Side-chain swaps in a minibinder for a STAS domain protein

The target is a STAS domain-containing protein from Desulfobacterales.

Target sequence: MNIREIDSGLILTLPPECTIAKAEADTDRIRAMISGDIKQIELRTEAVKEMDTAYLQMLLSLKTTAERKGIPFPVSGVSAEIKRVCELYGVEIQCKEMNNVKNNHDR

Starting binder: GFKELIIKLERVWLQNESNIEIAAEASLEVIKELKKVAKTKKQKEIINKLEEEAEEALAKGEHPFGPGKNFFKLVEELKAQ

Predicted starting complex, target first:
Amino acid sequence: MNIREIDSGLILTLPPECTIAKAEADTDRIRAMISGDIKQIELRTEAVKEMDTAYLQMLLSLKTTAERKGIPFPVSGVSAEIKRVCELYGVEIQCKEMNNVKNNHDR
Amino acid sequence: GFKELIIKLERVWLQNESNIEIAAEASLEVIKELKKVAKTKKQKEIINKLEEEAEEALAKGEHPFGPGKNFFKLVEELKAQ
């Protein structure tokens, strides 16, 4: 996971392959940063092509932590894989699309 | 079937993060069904370890994800069988 800290927020950009080995390392990195005074956590998911359940569990735990701390947790760039795993397991990571741009409302 | 029971096992924990007792008890029931349909010695070994992790989660009231926990790692191993 790429983690970028700006002023009072975190931008978390998920990798194409979200696996259990990465979940453990990413949890430690995020836990260390979230102990500070963070005002927002933005999750960017557009690149995700594969996600196992350990990584999904890590994201759900992060969402719960953010909710308990009153930290906004916006999610952007929902990939087809994110939709698939959320539907398969009946969970949500707050998949909200940005401004709806209709491709070719054609014609 | 065996793959569907693994998905049920995963859903139990993913959907019940805050309700450890409910999730652990439900997962132990799914594990009982997995034991009935396991075919190989390796599958049975992994399922027994999953049972141990779920029993510990129930006893301690702790989610089986995190440092020193192997539950989700064992689930991935089971899927690879």

Every structure here is generated by a model, and every effect on binding is predicted from those structures rather than measured.

Design 1. We begin with the starting binder as our reference and make the swap E17Q. This loop glutamate lies against target S61 and hydrogen-bonds to both S61 and T64. The thing to know about E17Q is that it greatly strengthens the predicted interaction, so it becomes the reference. The glutamine bonds to target Q57 and rests on L60, while binder F65 lets go of target A54. A neutral amide, able to donate and accept hydrogen bonds, may suit this partly greasy spot.

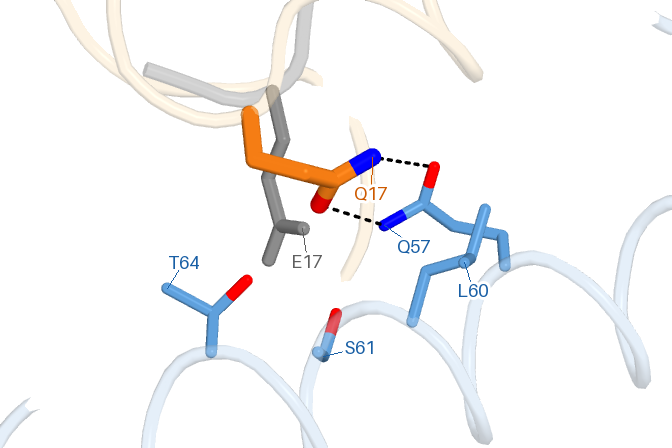
E17Q beside target Q57, L60, S61 and T64, with the old side chain gray, the new one orange and target residues blue. These views use one predicted model apiece and draw its polar contacts as dashes; only those that persist from model to model count as bonds in the text.

Design 2. Next come R11W and L14F, both in the binder's first helix. R11 bonds to the backbone of target L88 and leans on Y89, and L14 nestles among target T53, L56, Q57, L60 and Y89. What the pair does, basically, is cut predicted binding sharply, and we keep the reference. The model cannot place this binder reliably. Two large rings may be too much here, though we cannot yet separate their effects.

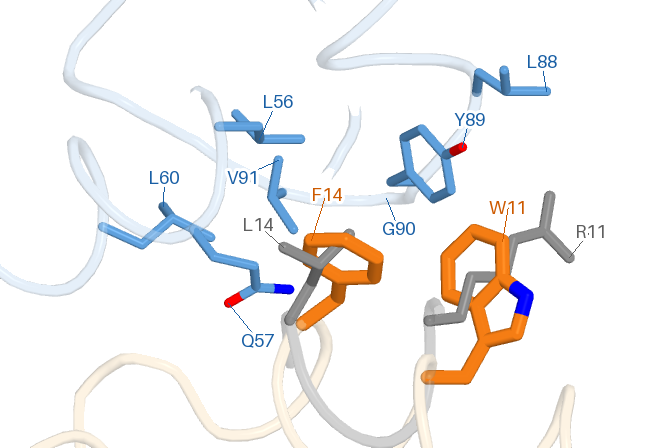
R11W and L14F with target L56, Q57, L60, L88, Y89, G90 and V91.

Design 3. Earlier in that helix, I7 touches target Y89, and we try I7F. This variant's predicted affinity sinks far below the reference. The ring reaches both L88 and Y89 on the target, but binder R11 loses its bond to the L88 backbone. The added bulk may disturb that neighbor, so touching more of the target need not help.

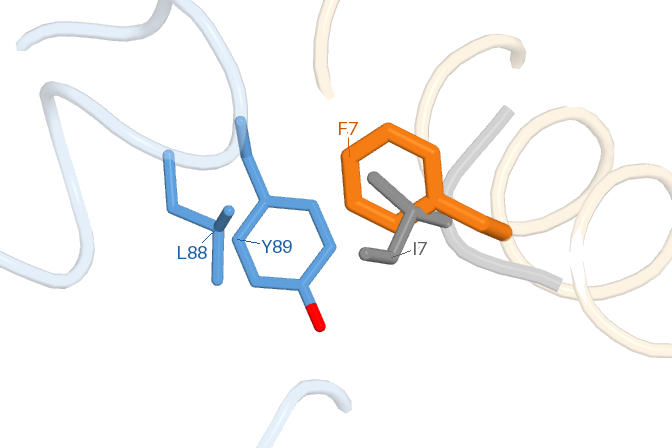
I7F next to target L88 and Y89.

Design 4. Now we take L14F alone, replacing the leucine that sits among target T53, L56, Q57, L60 and Y89. The thing to know is that this one swap badly weakens the predicted interaction. Again there is no trustworthy placement. Both side chains are hydrophobic, so shape is the likely problem: a broad, rigid ring may not fit where leucine does. L14F could therefore explain design 2, leaving the effect of R11W unknown.

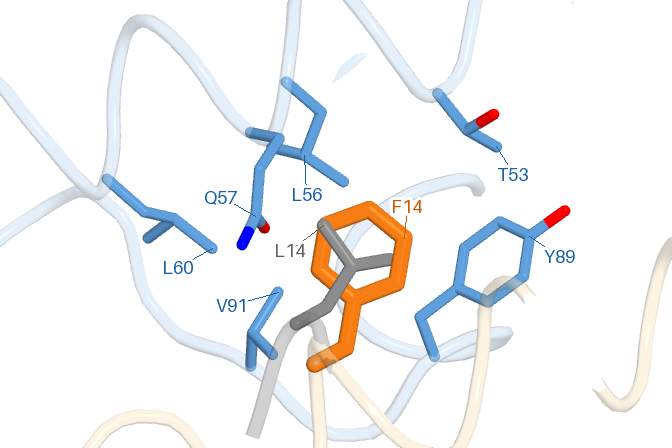
L14F among target T53, L56, Q57, L60, Y89 and V91.

Design 5. We return to the loop for Q17R, where the glutamine bonds to target Q57 and rests on L60. What Q17R does, basically, is reduce modelled binding by a wide margin. Arginine keeps L60 but bonds to target T64 instead of Q57, and binder F65 regains target A54. A long, positively charged side chain seems a poor match for this site.

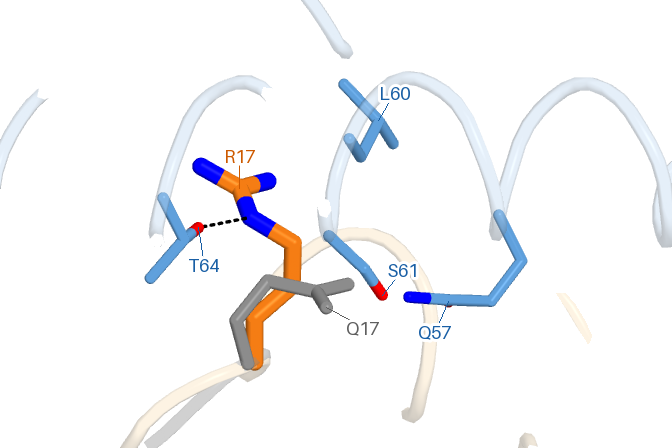
Q17R near target Q57, L60, S61 and T64.

Design 6. Here we combine Q17E with P67I and K69L in the binder's fourth helix. Q17 contacts target Q57 and L60, P67 just grazes target R31, and K69 has no steady partner. This variant's predicted affinity rises above the reference, and we carry all three swaps forward. The restored E17 touches target L60 and bonds to S61, I67 brushes S61, and L69 lies across target A23, E24 and T27.

Other binder residues adjust too. F65 gains target T27 and I30, both F65 and H63 leave target Q57, and the S18 backbone bonds to target R68. Better nonpolar packing is a plausible reason for the gain, but no single swap can take the credit. Glutamate at 17 is evidently workable in these new surroundings.

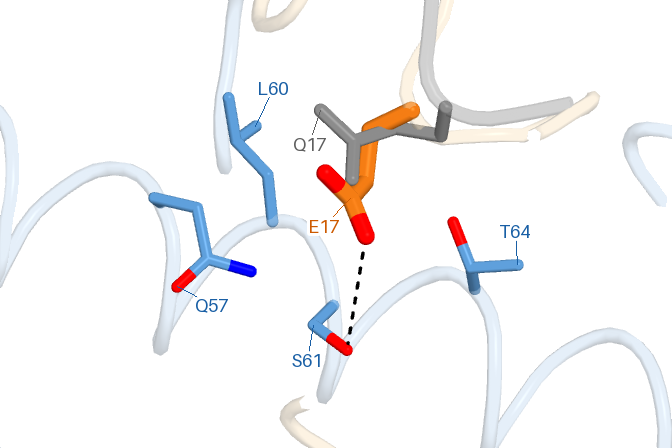
Q17E with target Q57, L60, S61 and T64.

Design 7. We pair E10K with F72R. In the first helix, E10 lies against target T53 and Y89 and bonds to both; in the fourth, F72 covers target T53, A54 and Q57. The thing to know about this pair is that it greatly weakens the predicted interaction. K10 only skims T53. R72 touches A54 and bonds to T53 and Q57, and the binder's G68 backbone also bonds to Q57. Those new bonds apparently cannot make up for losing the glutamate's grip, the ring, or both.

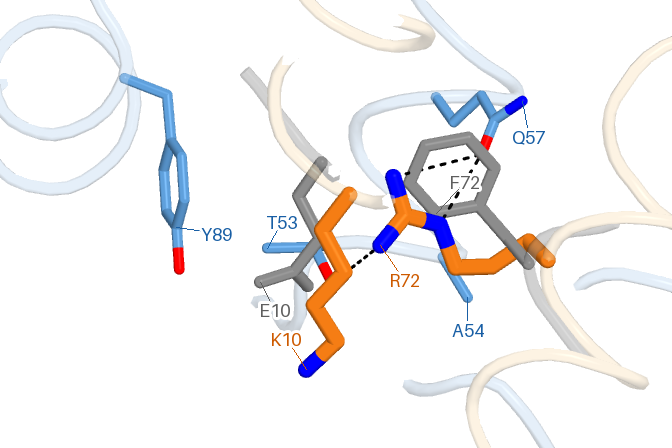
E10K and F72R around target T53, A54, Q57 and Y89.

Design 8. With E10N we change only the glutamate that bridges target T53 and Y89. What it does, basically, is lower predicted binding a great deal. Asparagine still touches both residues but bonds only to T53, while binder E17 picks up target Q57. Shorter and uncharged, it probably lacks the reach or the acceptor strength to hold the tyrosine hydroxyl.

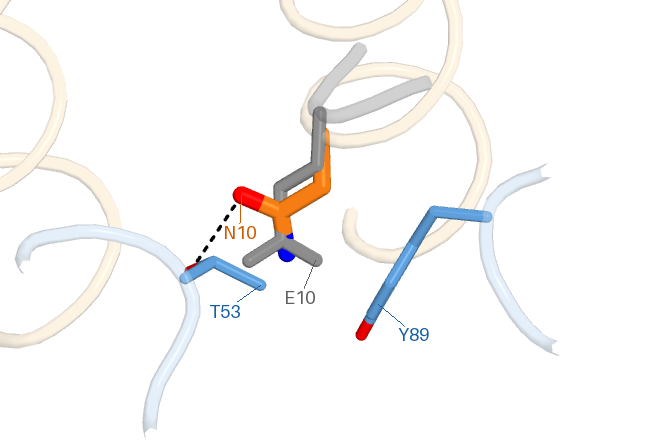
E10N beside target T53 and Y89.

Design 9. Now we try E10Q with Q15M. E10 bonds to target T53 and Y89, and Q15, in the same helix, bonds to the Y89 backbone and touches target V91. The variant's expected affinity falls well below the reference. Q10 keeps the glutamate's contacts, but M15 merely brushes target Y89, G90 and V91. Binder L14 also loses target T53, and binder E76 loses target I20. Methionine cannot replace that backbone bond, which may be the cost, although the missing charge at 10 could matter too.

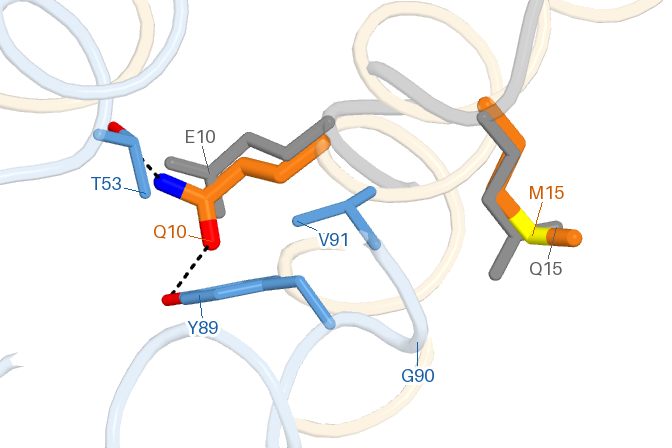
E10Q and Q15M with target T53, Y89, G90 and V91.

Design 10. We move to F65T. This loop phenylalanine is surrounded by target T27, I30, R31, I34, M58, S61, L62 and T65, and its backbone bonds to R31. The thing to know about F65T is that it severely weakens the modelled interaction. Threonine hardly reaches R31, and binder G66 loses its backbone bond to target S61, though binder E17 gains a bond to target T64. The ring looks like an anchor in a largely hydrophobic pocket that threonine is too small to fill.

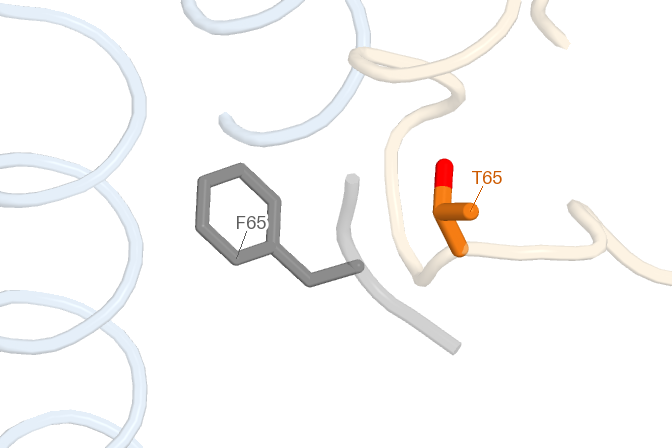
F65T with the old binder laid onto the new pose, where no target residue is close enough to draw.

Design 11. F72Y adds a hydroxyl to the ring covering target T53, A54 and Q57. What it does, basically, is reduce predicted binding steeply. Yet tyrosine touches the same residues, and binder E17 even gains a bond to target T64. The contacts don't explain this one; perhaps the hydroxyl is partly buried without a partner.

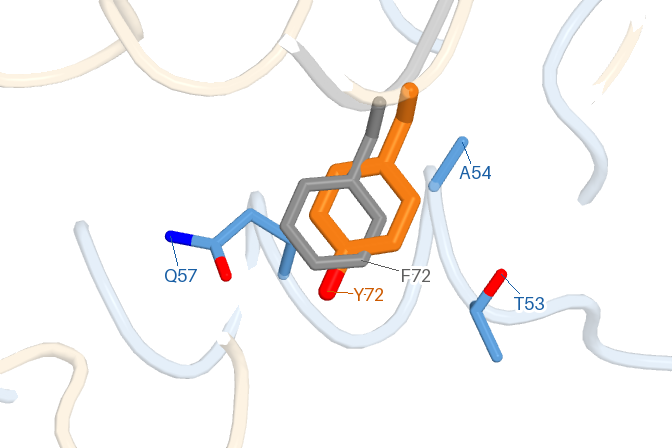
F72Y against target T53, A54 and Q57.

Design 12. We combine R11V with G68Y. R11 bonds to the backbone of target L88 and leans on Y89, while G68, in the fourth helix, has only a glancing contact with target Q57. This variant's computed affinity drops far below the reference. V11 keeps Y89 but cannot make the backbone bond, and binder E10 loses its bond to Y89. Y68 meets target Q57 and S61. The lost bonds could be responsible, as could crowding where glycine left room.

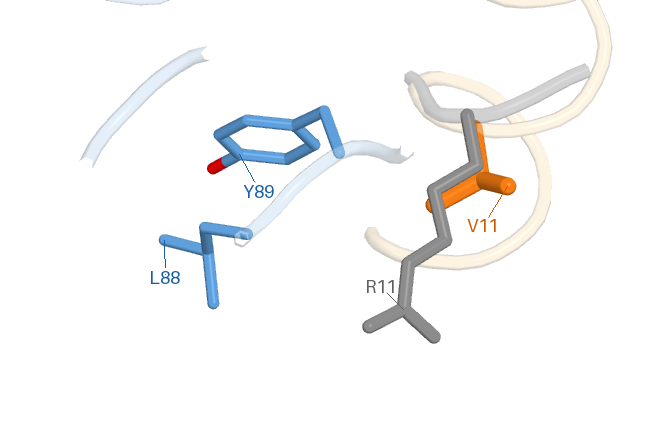
R11V beside target L88 and Y89.

Design 13. L14Y and F72N alter the leucine among target T53, L56, Q57, L60 and Y89, and the ring over target T53, A54 and Q57. The thing to know is that together they greatly weaken the predicted interaction. No dependable binding arrangement emerges. Tyrosine may crowd the site as phenylalanine seemed to, and asparagine gives up much nonpolar surface, so either could be to blame.

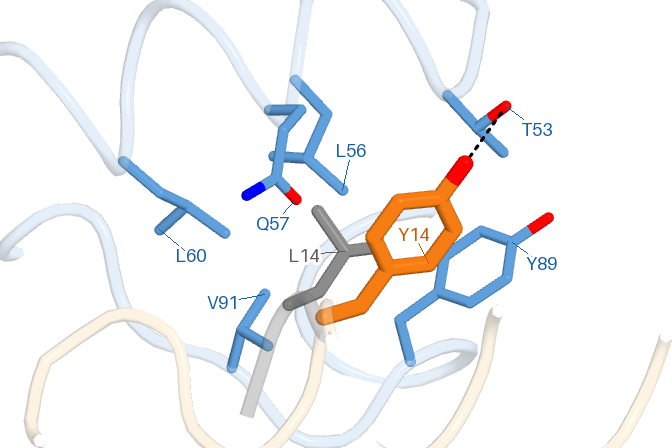
L14Y among target T53, L56, Q57, L60, Y89 and V91.

Design 14. F65H puts a different ring in place of the phenylalanine enclosed by target I30, I34, M58, L62 and their neighbors. What it does, basically, is take away much of the predicted binding. Histidine makes only faint contact with target R31 and S61, and binder E76 loses target I20. Taken with the threonine result, this suggests the pocket needs a side chain that is both large and nonpolar.

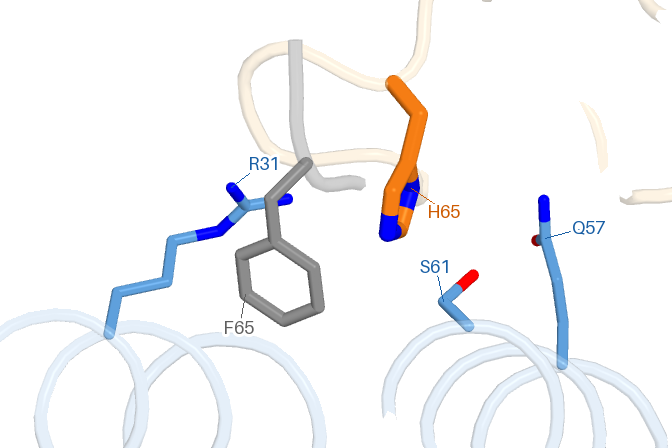
F65H near target R31, Q57 and S61, with the old binder laid onto the new pose.

Design 15. Next are P64S and E76M. P64, in a loop, grazes target S61. E76, in the fourth helix, touches target I20, bonds to T53 and sits near the negative charge of target D52. This variant's predicted affinity climbs above the reference, and we keep both swaps. S64 still only brushes S61, and M76 holds on to I20 while giving up the T53 bond. Binder H63 now touches and bonds to target S61, and binder E17 bonds to target Q57. Relief of charge repulsion may help, as may a more flexible loop; we cannot tell them apart.

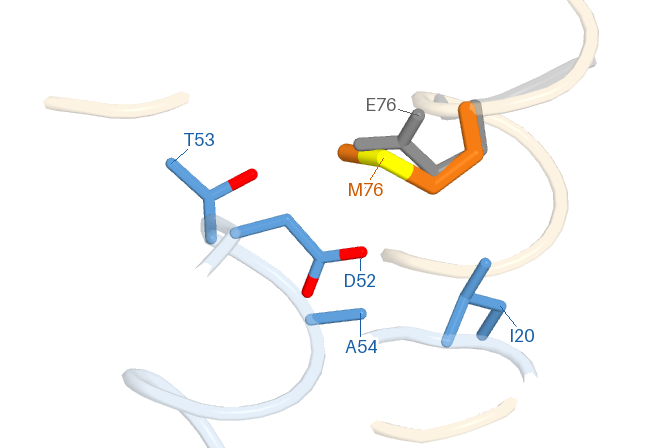
E76M with target I20, D52, T53 and A54.

Design 16. We make L14K, L69F and K73H together. L14 occupies its site by target L56, L60 and Y89, L69 lies across target A23, E24 and T27, and K73 touches target I20 and forms a salt bridge with E24. The thing to know about this trio is that it drastically weakens the predicted interaction. The model finds no convincing way to seat the binder. Burying a charge at 14, adding bulk at 69 and weakening the salt bridge are all possible causes.

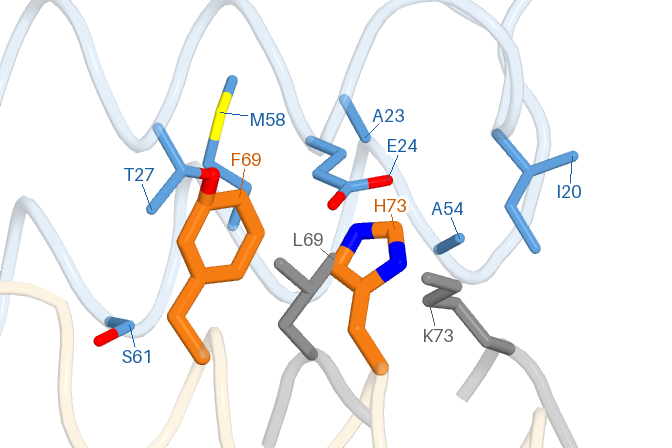
L69F and K73H with target I20, A23, E24, T27, A54, M58 and S61.

Design 17. Here we try G68K with F72Q. G68 skims target Q57, and F72 covers target T53, A54 and Q57. What the pair does, basically, is reduce expected binding heavily. K68 meets Q57, and Q72 keeps the ring's neighbors while bonding to T53 and Q57. Binder L69 shifts from target T27 to A54, and binder H63 loses its bond to target S61. Polar bonds may again be a poor substitute for the ring, or lysine may push the helix aside.

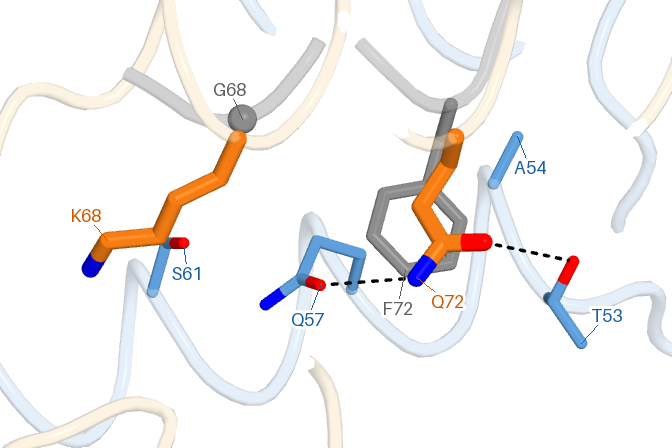
G68K and F72Q around target T53, A54, Q57 and S61.

That leaves design 15 as the best overall, with a confidently modelled interface and far stronger predicted binding than the start. It carries P64S, P67I, K69L and E76M, and position 17 is back to glutamate.

Final binder: GFKELIIKLERVWLQNESNIEIAAEASLEVIKELKKVAKTKKQKEIINKLEEEAEEALAKGEHSFGIGLNFFKLVMELKAQ

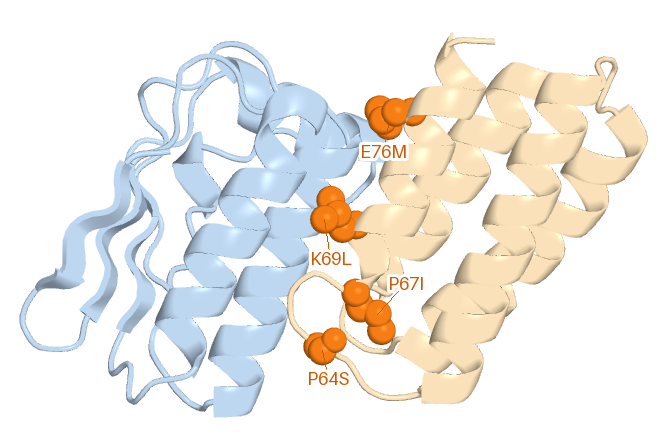
The final complex, with the target pale blue, the binder pale orange and side chains that differ from the start as orange spheres.

So what does this target want? The predictions favor well-fitted nonpolar side chains at three binder positions: phenylalanine at 65, in the pocket of target I30, I34, M58 and L62; leucine at 14, by target L56, L60 and Y89; and phenylalanine at 72, over target T53, A54 and Q57. Around these, they favor glutamate at 10 to bond with target T53 and Y89, and glutamine or glutamate at 17, depending on its surroundings.

With less certainty, because these positions changed only in combination, they favor R11 and Q15 for bonds to the target backbone, K73 for its salt bridge with target E24, and glycine at 68. The same caution covers L69 and M76, which offer nonpolar surface near target A23 and I20, and the accompanying S64 and I67.

The predictions argue against rings at binder positions 7 and 14, arginine at 17, a shorter side chain at 10, polar replacements at 65 or 72, and possibly a negative charge beside target D52. Extra hydrogen bonds do not rescue any design here that gives up one of the nonpolar anchors.